# A helical minibinder against an SGT1 homolog

## The starting design

The target is Suppressor of G2 allele of SKP1 homolog isoform X1 from Clupeocephala, possibly a single domain of it, and the binder is an 87-residue minibinder. All structures and binding effects here are computed predictions, and none has been measured.

Target sequence: MATESSFPDIFIDEDPQKALEELNEALQGDSDNAQWFCQRAYAHILLKNYSCAVDDAKKAQQLKPSLPLAFMRTGIAEYHLKLFESAHAAFTQGHQLDGKYTSHHPTQYQTLFATISCLFHCPL

Starting binder: HRRRRRERLIREILRLILLFLRRLFLLIRLRFALQRASNSNDPGVDEDDLEREQKEIKAEAFAVAFDFRREIVRVIRRDRREQRRRR

The predicted pose of the binder on its target:
């Protein structure tokens, strides 16, 4: 079971700059790790380094073309660079890859339901 | 301070509402763009331009969904930290 346990999203969310520095060091030792490039792209997105994020996310695509997360992060970064057609292509490819791994019933309403639940159950 | 926590929560709820409304507005725009693509009463419109507009709207919808999920995750994590401190 290969996971992103070394650099999970929560680690990056908490301190994107520290995560970036640690991913830089890790990738010097293993320059072929698609997941680590994908996570460095996430750190760059959170730091608003969108050009760097595209570079890393595309490297992750090159190393593992079946990784849907790399395409989603390419799309996010390209959207912020106002490259809308490229972003749409990346999102479309990522969505198609995700559908192959799971059922074709994506959890769109789960995302919406979680949002509604947060609004109605959040204490004031 | 209870007042500061309430004001922060109100701002966060407003931000979530605005992101939800932006997503809804994008879906309405997409519906109109799709109607124009199928409607012969839109003379001079290049099919490539319509396809480009639809792709832009869809890319923005994905980006708004990303922002929305991240804001929810941020609020949930902060709430968990505050609950831990009270124990």
């Amino acid at each position: 079971m290969a996971t992103e346990s070394s650099f999970p999203d929560i680690f990056i969310d908490e301190d994107p700059q520290k995560a970036l520095e640690e991913l830089n060091e890790a990738l010097q030792g293993d320059s072929d790790n698609a997941q680590w490039f994908c996570q460095r792209a996430y750190a760059h997105i959170l730091l608003k380094n969108y050009s760097c994020a595209v570079d890393d996310a595309k490297k992750a695509q090159q190393l593992k073309p079946s990784l849907p997360l790399a395409f989603m992060r390419t799309g996010i970064a390209e959207y912020h660079l106002k490259l809308f057609e490229s972003a749409h292509a990346a999102f479309t490819q990522g969505h198609q890859l995700d559908g192959k791994y799971t059922s074709h019933h994506p959890t769109q309403y789960q995302t919406l339901f979680a949002t509604i639940s947060c609004l109605f159950h959040c204490p004031l | 301070h209870r007042r500061r926590r309430r004001e922060r929560l109100i701002r966060e709820i407003l931000r979530l509402i605005l992101l939800f409304l932006r997503r809804l507005f994008l879906l309405i725009r997409l519906r109109f763009a799709l109607q124009r693509a199928s409607n012969s009463n839109d003379p001079g419109v290049d099919e490539d331009d319509l396809e480009r507009e639809q792709k832009e709207i869809k890319a923005e919808a994905f980006a708004v969904a990303f922002d929305f999920r991240r804001e929810i995750v941020r609020v949930i994590r902060r709430d968990r930290r505050e609950q831990r401190r009270r124990r």

The binder rests mainly on its second helix, which crosses a helical, aromatic-rich surface. Binder R52 forms a salt bridge with target E85, and binder K55 and K58 lie against target H88. Further along, binder E56 meets target F84, E60 and A63 meet Y79, and A59, F62 and F66 cover the target's A87, H88, F91 and I76 between them. From helix 1, R22 hydrogen-bonds to target Y79. A script chooses the mutations, all in the binder, and each variant is built on and compared with the best design so far.

## Helix 2 and the aromatic patch

The first variant is F62L, replacing a ring that packs against target F91. Compared with the starting design, it produces looser predicted binding and is dropped. The model cannot place it reliably. Leucine may cover F91 less well while offering no polar contact in exchange.

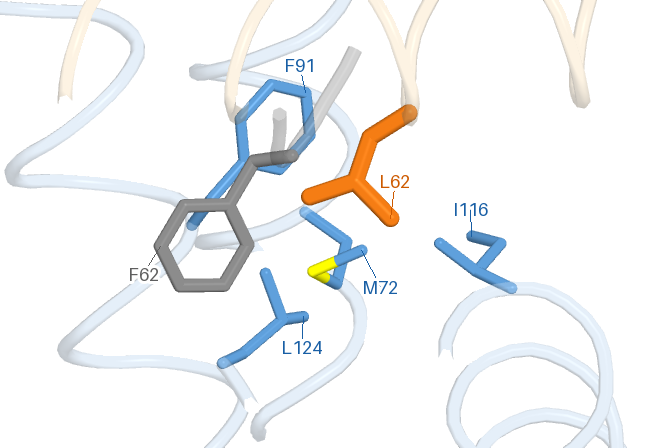
F62L near target M72, F91 and I116, with the old side chain gray, the new one orange and target residues blue. Only one of the repeated predictions is pictured each time, with dashes for its possible hydrogen bonds; only those that persist from model to model count as bonds in the text.

A59F puts a ring where a methyl group nestles among target A87, H88 and F91. Were the binder to take it on, the predicted result would be a loss of binding, so A59 stays. No dependable pose emerges, and the space is probably too tight for phenylalanine.

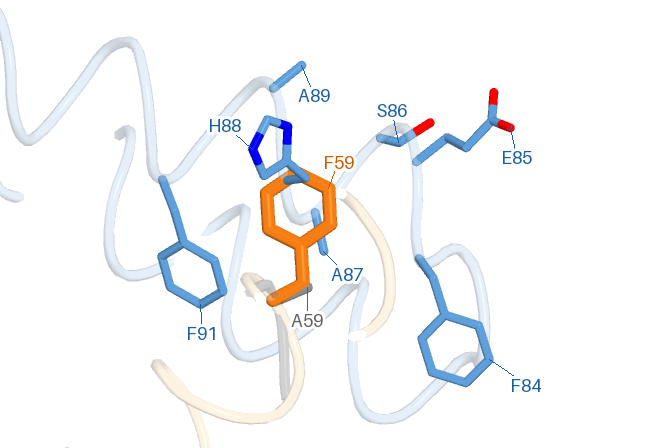
A59F laid onto the earlier design's pose, near target A87, H88 and F91.

E56M, E60D and F66L come together, altering residues that touch target F84, Y79 and I76, respectively. Given these mutations, predicted binding drops, and the set is discarded. The complex is uncertain, and this variant alone cannot assign the loss to any one change.

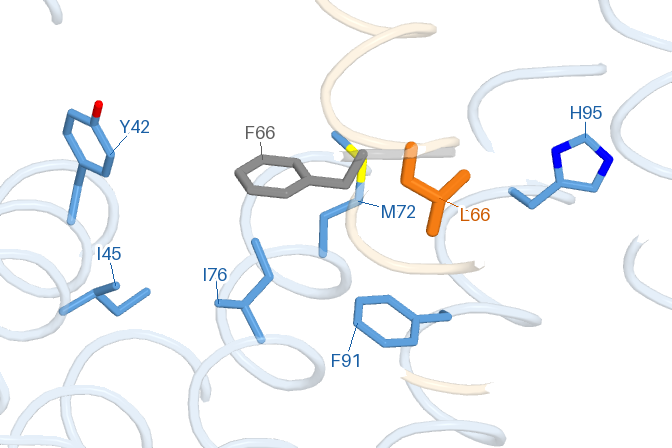
F66L, from the triple variant, near target Y42, I45 and I76.

A59K returns to the alanine enclosed by target A87, H88 and F91. It produces looser modelled binding than the start and is not kept. Again the binder has no clear placement. Lysine is long as well as charged, so crowding and the cost of burying a charge could both contribute.

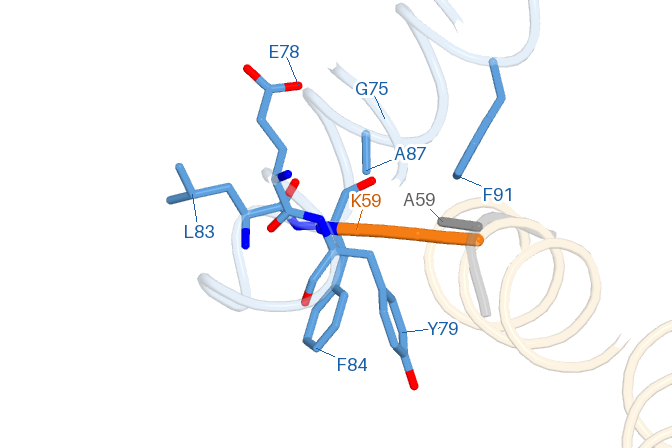
A59K laid onto the earlier design's pose, near target Y79, A87 and F91.

## The far end of helix 2 and a position on helix 1

R77H changes an arginine that only grazes target I10. With it, the expected result is essentially no change in binding, and the starting design remains the best so far. Histidine packs against target I10 and E14 and hydrogen-bonds to E14, but the binder shifts and its A59 loses contact with target H88. The gain and loss may cancel.

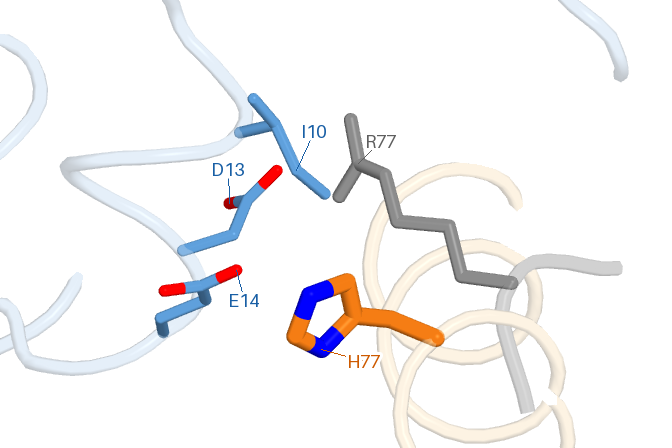
R77H beside target I10, D13 and E14.

F20I alters a helix 1 residue with no consistent target contact. Predicted binding stays about level, and the mutation is not carried forward. The pose moves, but isoleucine finds no lasting partner either, which suggests this position matters little to the interface.

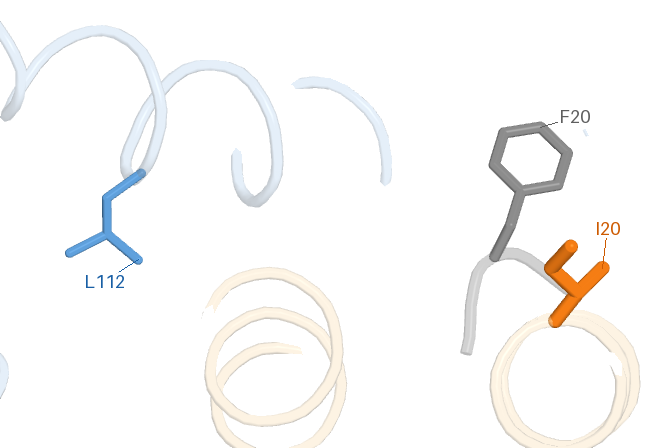
F20I with target L112.

F66L now appears alone, shrinking the side chain that rests on target I76. It produces looser predicted binding than the start, and F66 is retained. The model settles on no pose. Hydrophobicity alone seems insufficient here, perhaps because leucine lacks the ring's reach and broad face. This mutation could account for the earlier triple's loss, though it does not clear the other two.

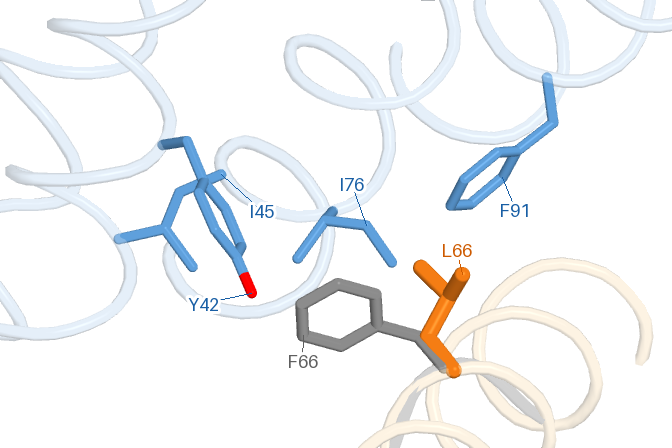
F66L laid onto the earlier design's pose, near target Y42, I45, I76 and F91.

F68R replaces a helix 2 ring that makes no steady contact with the target. Were the binder to adopt it, the computed result would be a loss of binding, so it is left out. Its placement is unreliable, and the contacts do not explain the loss. The phenylalanine might support the binder's own fold.

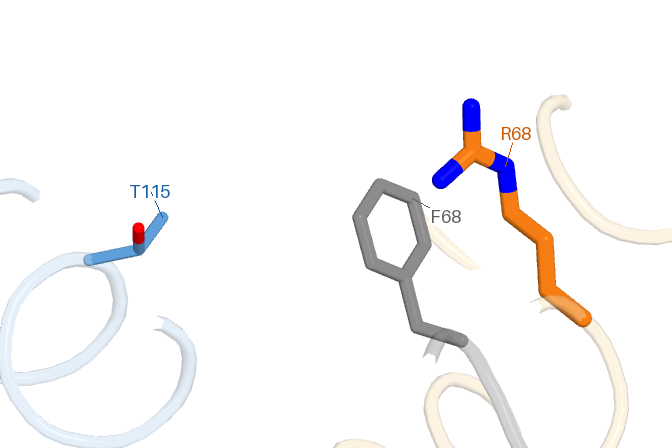
F68R with target T115.

## Along the contact face of helix 2

F62N swaps the ring against target F91 for a small amide. Given this mutation, predicted binding rises, and the variant becomes the best design so far. In a shifted pose, asparagine still packs against F91 and also hydrogen-bonds to target H95. That polar partner plausibly explains why asparagine suits a position where the similarly sized leucine does not.

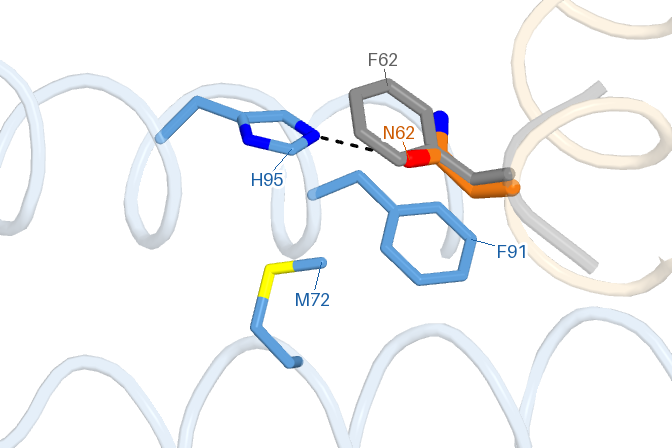
F62N among target M72, F91 and H95.

R77M removes an arginine that, in the new best design, lies against target I10 and forms a salt bridge with D13. It produces much looser predicted binding and is rejected. No trustworthy complex results. Methionine keeps much of the length but cannot pair with an acid. Histidine, tolerated on the earlier background, could still hydrogen-bond, so this spot seems to need a polar donor.

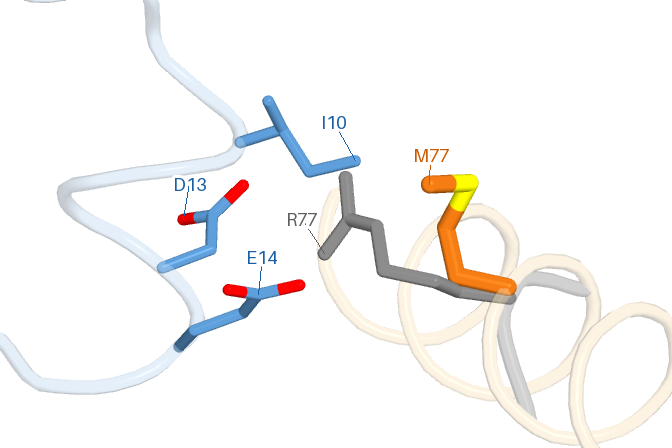
R77M laid onto the earlier design's pose, near target I10, D13 and E14.

The next variant combines E56F, N62L and F68Y. At this stage binder E56 touches target F84, N62 engages F91 and H95, and F68 packs against L112. Taking on all three would bring a large predicted loss of binding, so none is kept. The pose is unresolved. Leucine cannot make the hydrogen bond to H95, which makes N62L a suspect, but the other mutations may share the blame.

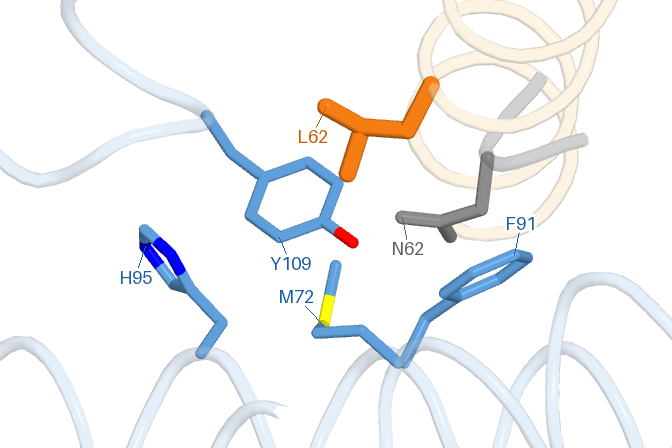
N62L, from the triple variant, near target M72, F91 and H95.

K55S shortens a lysine lying along target E85 and H88. Modelled binding drops sharply, and the lysine stays. The model finds no convincing arrangement. Serine is probably too short to cover the histidine, and it gives up a positive charge next to the glutamate.

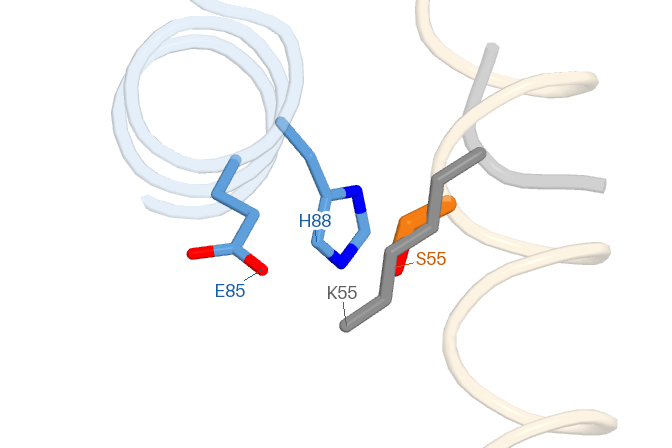
K55S near target E85 and H88.

## Helix 1 and the flanks of helix 2

R31Y changes a helix 1 arginine with no regular target partner. Against the best design so far, it produces tighter predicted binding and is carried forward alongside F62N. The pose adjusts, with the tyrosine hydrogen-bonding to target T111 and packing against L112. A ring tipped with a hydroxyl seems to suit this mixed polar and hydrophobic surface, giving helix 1 a foothold there.

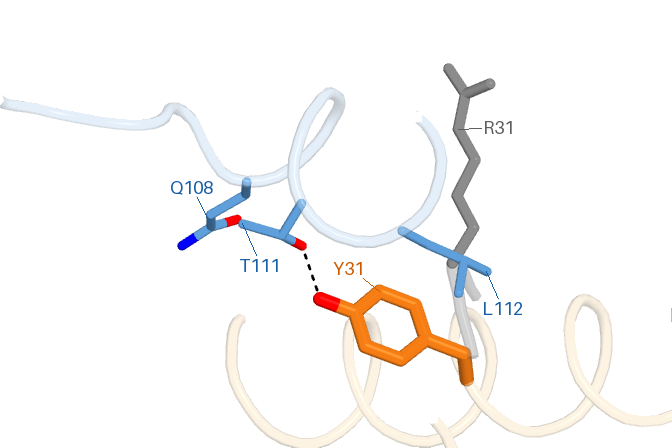
R31Y near target Q108, T111 and L112, with the old binder laid onto the new pose.

V73R enlarges a valine that just brushes target D13. Were the binder to take it on, the expected result would be a severe loss of binding, so V73 remains. There is no credible pose to inspect. A nearby acid might seem to invite arginine, but there may be too little room, and the binder already presents several arginines on neighboring turns.

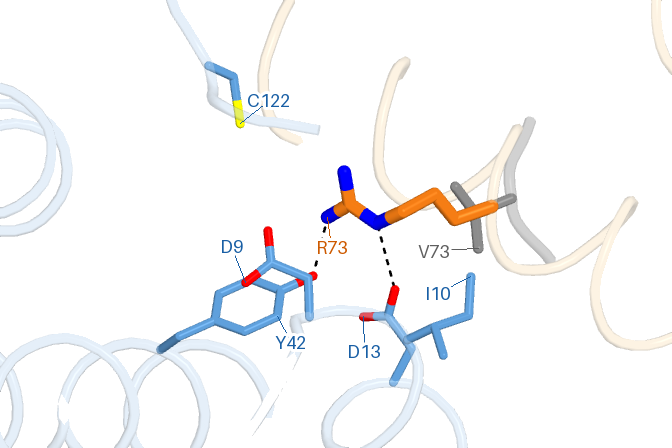
V73R near target D9, I10, D13 and Y42.

A61M lengthens an alanine in faint contact with target L119. Predicted binding falls steeply, and the mutation is dropped. The binder can no longer be positioned with confidence. A light contact need not mean an empty pocket, and methionine may push the two surfaces apart.

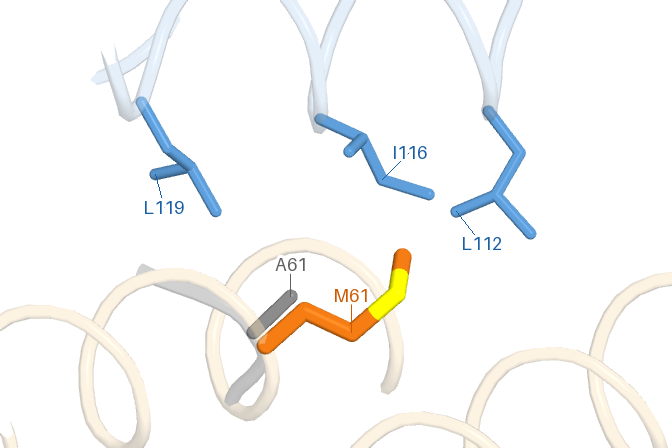
A61M laid onto the earlier design's pose, near target L112, I116 and L119.

I57T, A65Q and I72L are tested together. Binder A65 packs against target L119, while neither isoleucine has a steady contact. The trio produces looser predicted binding, leaving the best design so far unchanged. The pose shifts, and none of the new residues holds a contact with the target. Lost packing at position 65 is a possible cause, though this variant does not isolate it.

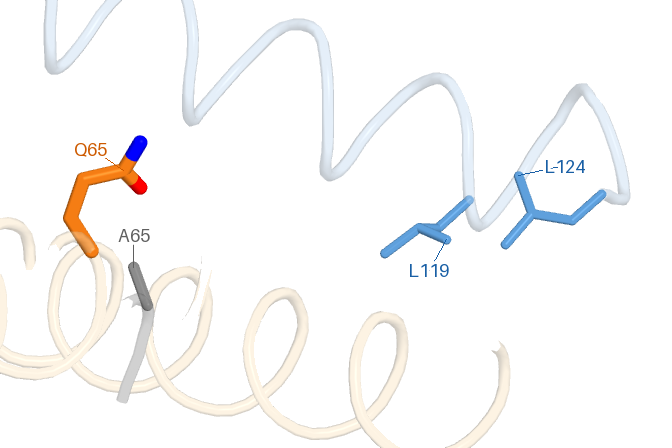
A65Q, from the triple variant, with target L119 and L124.

## The middle of helix 2

K55R, A59V and A63V modify residues that lie against target H88, against H88 and F91, and against Y79, respectively. With all three, the predicted result is an improvement in binding, and this becomes the best design so far. R55 keeps the H88 contact and forms a salt bridge with target E85. V59 touches target Y79, A87, H88 and F91, and V63 stays on Y79. Elsewhere, binder E60 and R69 gain hydrogen bonds to target Y79 and Y42, while binder E56 leaves target F84. Valine plausibly fills space at position 59 that phenylalanine and lysine overrun, but the credit belongs to the set.

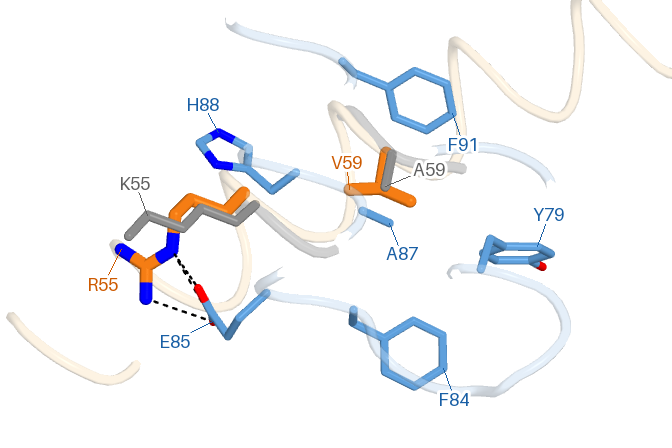
A59V and K55R among target Y79, E85, A87, H88 and F91.

A65Q is now made alone, on an alanine that has come to pack against target F113. Given this mutation, computed binding drops heavily, and it is not kept. Glutamine only skims target L119 and C122. As the pose shifts, binder R23, L27 and V63 pick up contacts with target L119, I116 and F91, but binder R69 loses its hydrogen bond to target Y42. The added packing does not appear to compensate. Both variants containing Q65 suggest that a longer, polar side chain fits poorly against this hydrophobic flank.

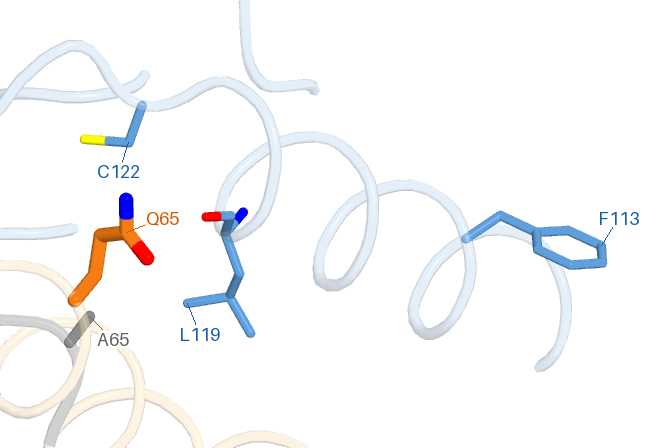
A65Q near target F113, L119 and C122.

## The resulting complex

The best design overall carries R31Y, K55R, A59V, F62N and A63V. It is predicted to bind far better than the start, and its interface is modelled with confidence.

Final binder: HRRRRRERLIREILRLILLFLRRLFLLIRLYFALQRASNSNDPGVDEDDLEREQREIKVEANVVAFDFRREIVRVIRRDRREQRRRR

In this model, binder Y31 packs against target F120 and hydrogen-bonds to its backbone, so its partners differ from those seen when it was introduced. Binder I28, I57 and K58 also gather around F120.

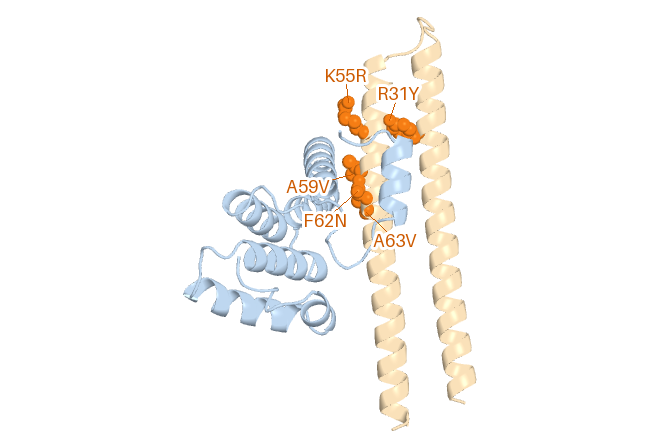
The whole final complex, with the target pale blue, the binder pale orange and side chains that differ from the start as orange spheres.

## What this target wants

The predictions favor a helix with compact side chains against the target's central aromatic patch. Valines at binder positions 59 and 63 sit against target Y79, with V59 also reaching A87, H88 and F91, although both were tested only together with K55R. Position 62 favors asparagine, which touches target F91 while hydrogen-bonding to H95. Position 66 favors phenylalanine over leucine, covering target Y42, I45 and I76. On the flank, the models prefer alanine at binder positions 61 and 65 and tyrosine at 31.

Both ends of the contact face favor positive or hydrogen-bonding side chains. At one end, position 55 needs a long basic residue beside target E85 and H88. At the other, binder R69, R70 and R77 pair with target D9, D13 and E14, respectively, though R69 and R70 were never varied.

The predictions argue against long or bulky residues at binder positions 59, 61, 65 and 73, leucine at 62 or 66, serine at 55, arginine at 68, and methionine in place of the polar donor at 77.